# Side-chain swaps in a minibinder against a Saccharibacillus SnoaL-like protein

Target, a SnoaL-like domain-containing protein from Saccharibacillus: MEKHDHIPAAERKKNMTESRFETAEELAQRQLDCYNAHDLEGFLDVYAEDAKLYVLPGGTLIAEGREQMRERYRTRFELDKVQAKLVNRMVLGSRVIDHEHVTRAGSDAVTQAAAIYDTHSGRITAAWFVSE

Starting design, a 93-residue minibinder: SELERLEKLAKETFHIVANPNEMKKYSEEELREILAIYQKLLAIYEKMYEEEKDSMSEKERKAMEELIFQLREIVKRLERRINGEDTEYDLLQ

The binder's fourth helix lies along a helical stretch of the target around R74 to D80, with support from binder F14 and A18 in the first helix. Its C-terminal tail, residues 89 to 93, reaches the target's strands and passes target R72, R76 and R104. All structures and binding outcomes here are computational predictions, and none comes from an assay. Each mutant is made from, and compared with, the running best, initially the starting design.

## I74→F and Y89→F

With I74→F and Y89→F, predicted affinity decreases sharply. No reliable binding arrangement emerges. Binder I74 originally rests against target L79, and Y89 against target V55 and I62. Extra bulk in the helix or the missing hydroxyl in the tail could be responsible.

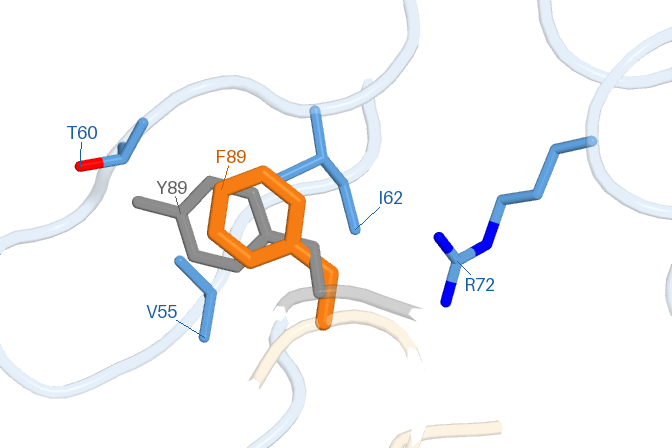
Y89→F near target V55, I62 and R72, with the old side chain gray, the new one orange and target residues blue. Throughout, dashed lines are the polar contacts of just the one model drawn; only those that persist from model to model count as bonds in the text.

## Q70→A and Y89→D

Q70→A with Y89→D is predicted to destabilize the complex. Alanine loses the hydrogen bond from Q70 to the target's E78 backbone and only grazes target L79. D89 trades nonpolar contacts for a salt bridge with target R72, while binder E66 loses its bridge to target K81. A looser helix may outweigh the new charge pair.

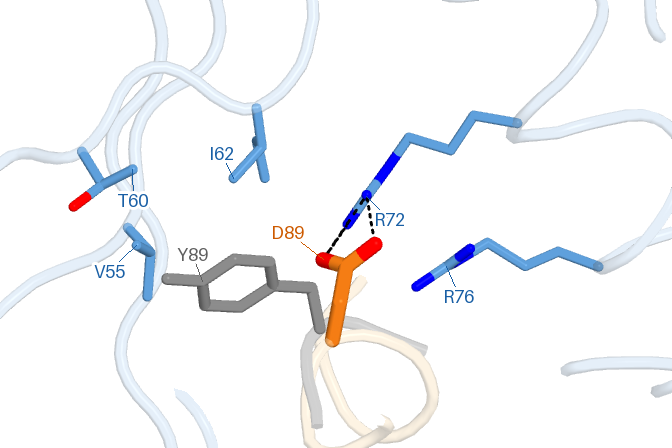
Y89→D near target V55, I62, R72 and R76.

## F69→W and L91→F

Computed binding goes down with F69→W and L91→F. In the helix, W69 keeps the contacts with target R74, T75 and E78 and adds L79, while F91 in the tail meets target R104 as leucine does. However, binder E73 loses its hydrogen bond to target T75, and E66 switches from target K81 to R74, close to the like-charged E78. The larger ring may displace the helix.

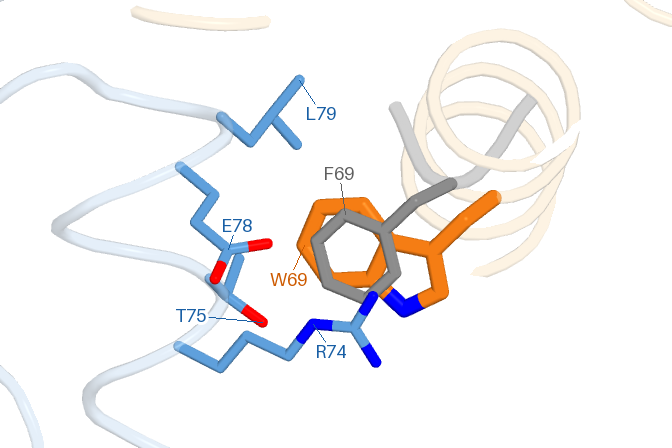
F69→W beside target R74, T75, E78 and L79.

## L91→N and Q93→I

For L91→N with Q93→I, predicted affinity decreases. N91 gives up the backbone hydrogen bond to target R104 and makes only glancing contacts. I93 fits against target Y35, A113 and F129 but cannot reproduce glutamine's hydrogen bond to target E100, suggesting that nonpolar contact alone serves this terminal position poorly.

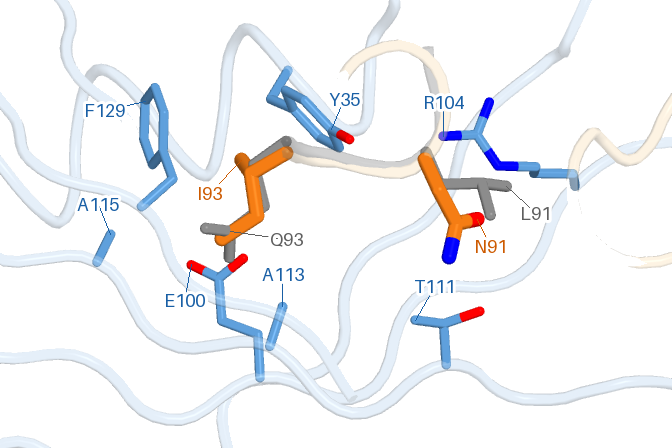
Q93→I and L91→N among target Y35, E100, R104 and F129.

## F69→N and L91→F

F69→N with L91→F is predicted to destabilize the complex severely, leaving its geometry uncertain. L91→F does less harm alongside W69, which points to asparagine as the added liability. It is probably too small and polar to replace a ring lying over target R74, T75 and E78.

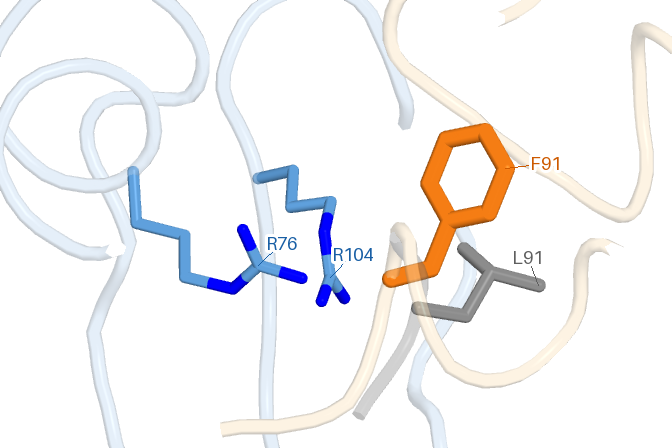
L91→F near target R76 and R104.

## R77→Q and D90→Q

Under R77→Q and D90→Q, computed binding goes down steeply. The binder has no dependable placement. Neutral glutamine cannot form the salt bridge between binder R77 and target D80. D90 bonds to target R76 and R104 through backbone, so the cost of changing its side chain is less clear.

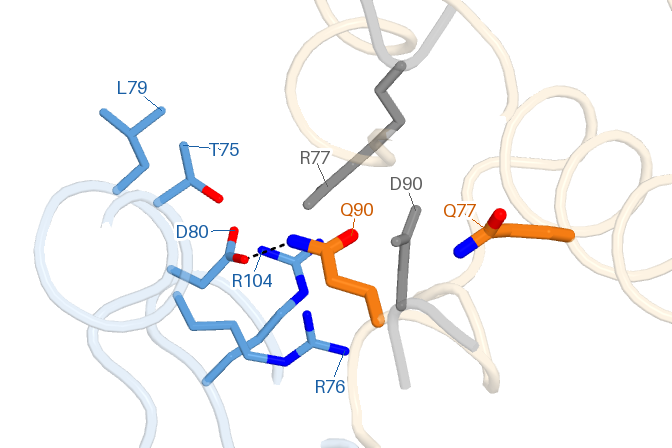
D90→Q and R77→Q near target R76, D80 and R104.

## R77→D and Y89→H

Combining R77→D with Y89→H greatly decreases predicted affinity. The model settles on no clear complex. Aspartate would face target D80 with a like charge, and histidine offers target V55 and I62 a smaller, more polar ring. Repulsion is plausible, though neither swap is isolated.

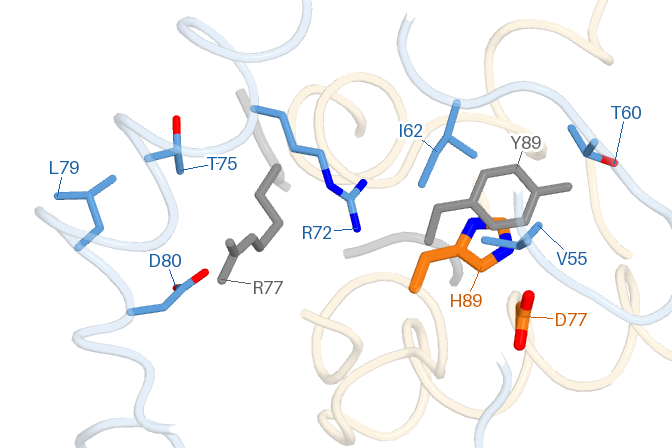
Y89→H and R77→D near target V55, I62 and D80.

## F69→L and D90→H

F69→L and D90→H together send computed binding far down. The new contacts cannot be assigned reliably. Leucine remains hydrophobic but lacks the flat face that phenylalanine presents to target R74, T75 and E78. Histidine also removes a negative charge near target R76 and R104, which may contribute.

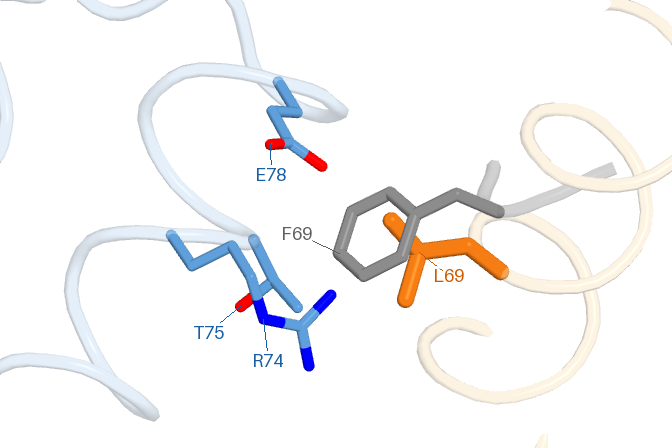
F69→L beside target R74, T75 and E78.

## E73→Q and R77→A

With E73→Q and R77→A, a large decrease in affinity is predicted. How this mutant would bind is unresolved. Glutamine could in principle keep the hydrogen bond from binder E73 to target T75, whereas alanine cannot pair with target D80, making the lost arginine the likelier cause.

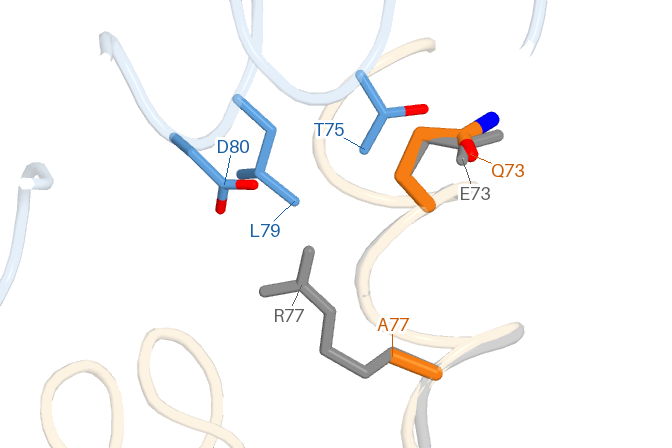
E73→Q and R77→A, laid onto the earlier design's pose, near target T75, L79 and D80.

## F69→K and Q93→V

The pair F69→K and Q93→V is predicted to destabilize the complex strongly. No trustworthy interface remains. Lysine replaces a ring with a flexible cation near target R74, and valine has no side-chain group to bond with target E100. Both of the binder's contact regions may suffer.

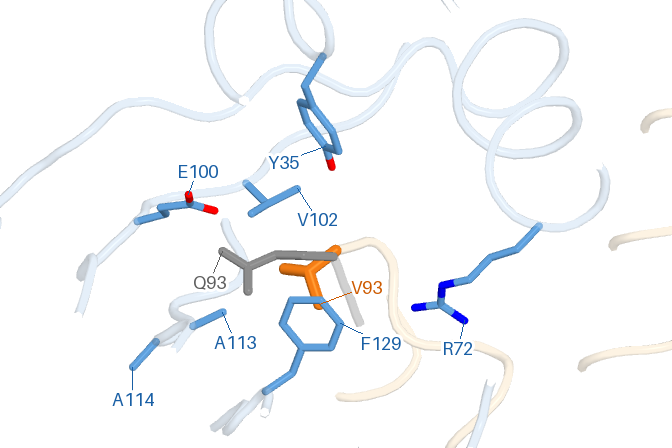
Q93→V among target Y35, E100, A113 and F129.

## Y89→D and D90→Y

With Y89→D and D90→Y, predicted affinity increases. This mutant becomes the running best, and both swaps carry forward. D89 leaves target V55 and I62 to form salt bridges with target R72 and R76. Y90 keeps the backbone hydrogen bond to target R104, while the one to R76 is lost and binder Q93 gains one there.

Moving the acid along the tail seems to suit these arginines. The earlier D89 mutant lacks Q70 and retains D90, so either difference could explain the opposite outcomes.

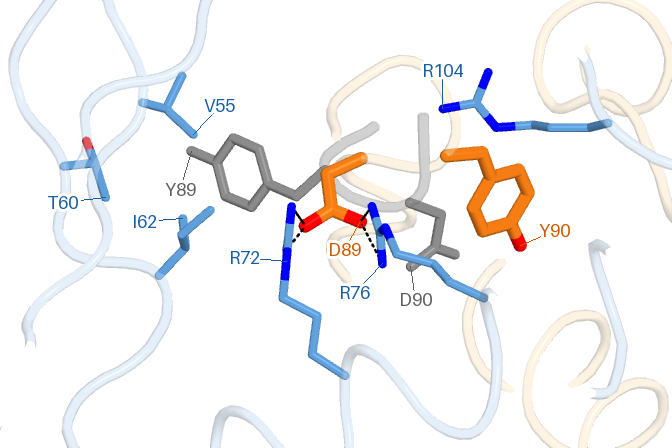
Y89→D and D90→Y near target R72, R76 and R104.

## F69→M and D89→M

Computed binding goes down sharply after F69→M and D89→M. M69 loses contact with target T75, and M89 exchanges its salt bridges for contact with target I62. Binder E66 and E73 lose their bonds to target K81 and T75, and binder R77 approaches the positive target R76. The helix appears to shift without its phenylalanine, although the tail swap may share the blame.

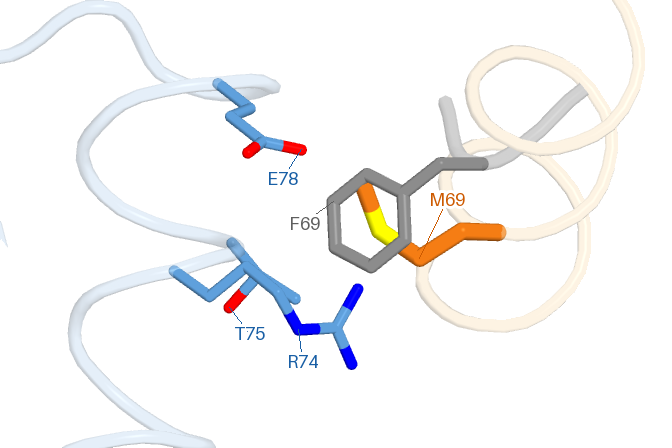
F69→M beside target R74, T75 and E78.

## E66→D and L91→K

E66→D with L91→K decreases predicted affinity. The shorter D66 loses the salt bridge to target K81 and sits near the negative target E78. K91 touches target T111 and S131, but neither it nor binder L92 retains a backbone hydrogen bond to target R104. Unfavorable charge placement could matter at either site.

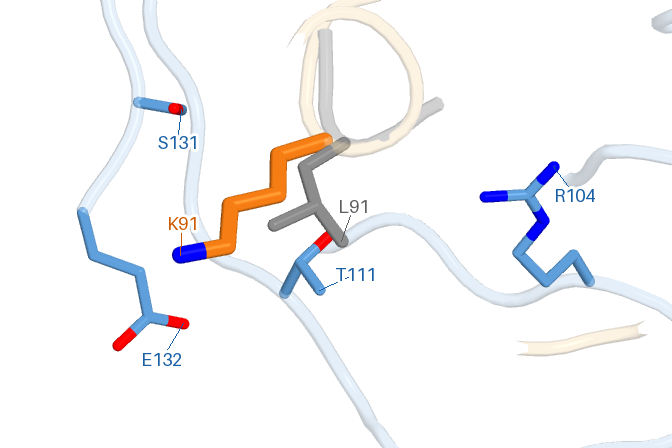
L91→K near target R104, T111, S131 and E132.

## D89→P and L92→I

D89→P together with L92→I is predicted to stabilize the complex. Both swaps join Y90 in the new running best. P89 abandons the salt bridges and makes no persistent target contact. I92 stays against target F129, V130 and S131 and keeps its backbone hydrogen bond to R76, but loses V55 and R104. Binder L91 and Q93 also lose backbone bonds, to target R104 and Y73 respectively.

These losses do not explain the gain. Proline and β-branched isoleucine may restrict the tail to a suitable shape, and binder E88 is now placed to pair with target R72.

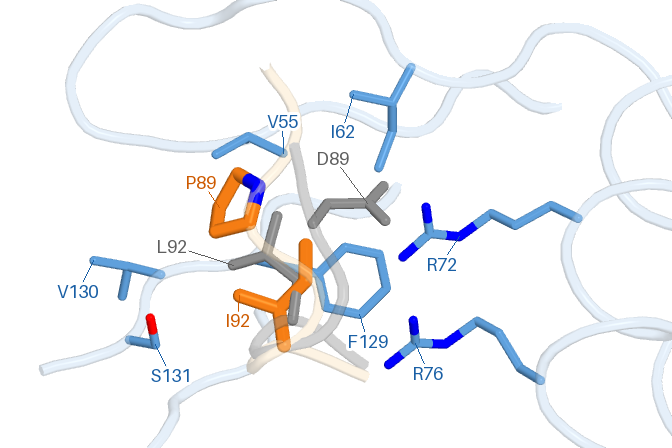
L92→I and D89→P near target R72, R76, F129 and V130.

## I74→V and R77→Y

For I74→V with R77→Y, computed binding goes down by a wide margin. The bound geometry is indeterminate. Valine shortens the side chain that meets target L79, and tyrosine cannot supply a positive charge to target D80. Every mutant lacking R77 fares this poorly, though each carries a second swap.

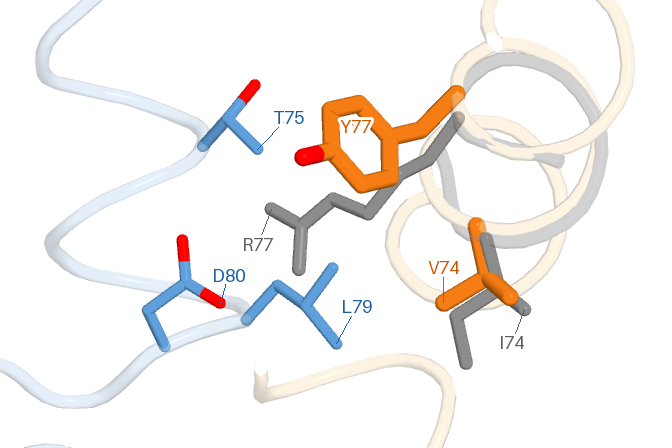
R77→Y and I74→V, laid onto the earlier design's pose, near target L79 and D80.

## E66→N and E73→D

E66→N plus E73→D is predicted to destabilize the complex substantially. No convincing bound arrangement is found. Asparagine removes the charge that pairs with target K81, and aspartate may be too short to reach target T75.

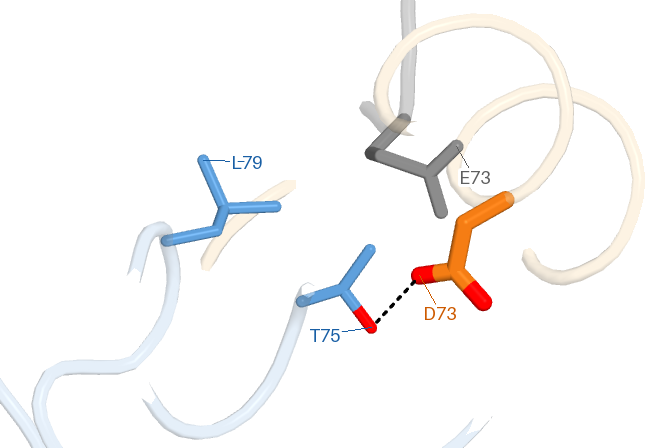
E73→D near target T75 and L79.

## The final design and what the target favors

The best design overall is the D89→P, L92→I mutant. It differs from the start by Y89→P, D90→Y and L92→I, with higher predicted affinity and a confidently modelled interface.

Final sequence: SELERLEKLAKETFHIVANPNEMKKYSEEELREILAIYQKLLAIYEKMYEEEKDSMSEKERKAMEELIFQLREIVKRLERRINGEDTEPYLIQ

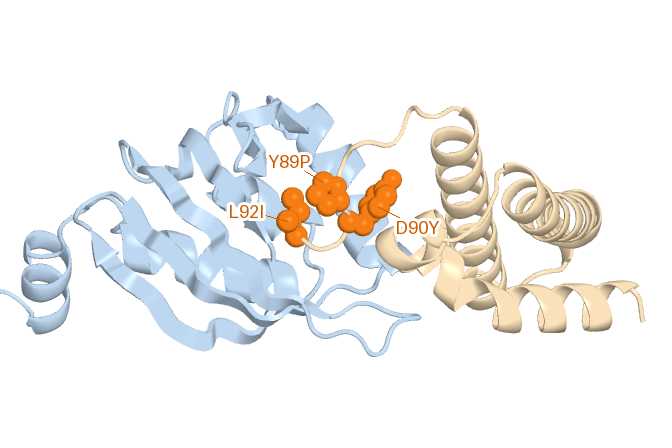
The final complex, with the target pale blue, the binder pale orange and side chains that differ from the start as orange spheres.

On the binder's fourth helix, the predictions favor phenylalanine at 69 over target R74, T75 and E78, and isoleucine at 74 against target L79, which binder F14 also touches. Long polar side chains surround them: E66 for target K81, Q70 for the E78 backbone, E73 for T75 and R77 for D80. Shortening these, removing their charges or resizing the nonpolar residues is best avoided, with the caveat that every mutant carries paired swaps.

The tail is more adaptable. The predictions favor an acid near target R72, supplied finally by binder E88, and backbone hydrogen bonds to target R76. Position 89 need not touch the target, and proline there works alongside Y90 and a hydrophobic I92 against target F129 and V130. Position 91 is best left as leucine. At 93, glutamine bonds to target Q31, E100 and Y117 in the final model, and mutants with a nonpolar replacement are predicted to bind less well.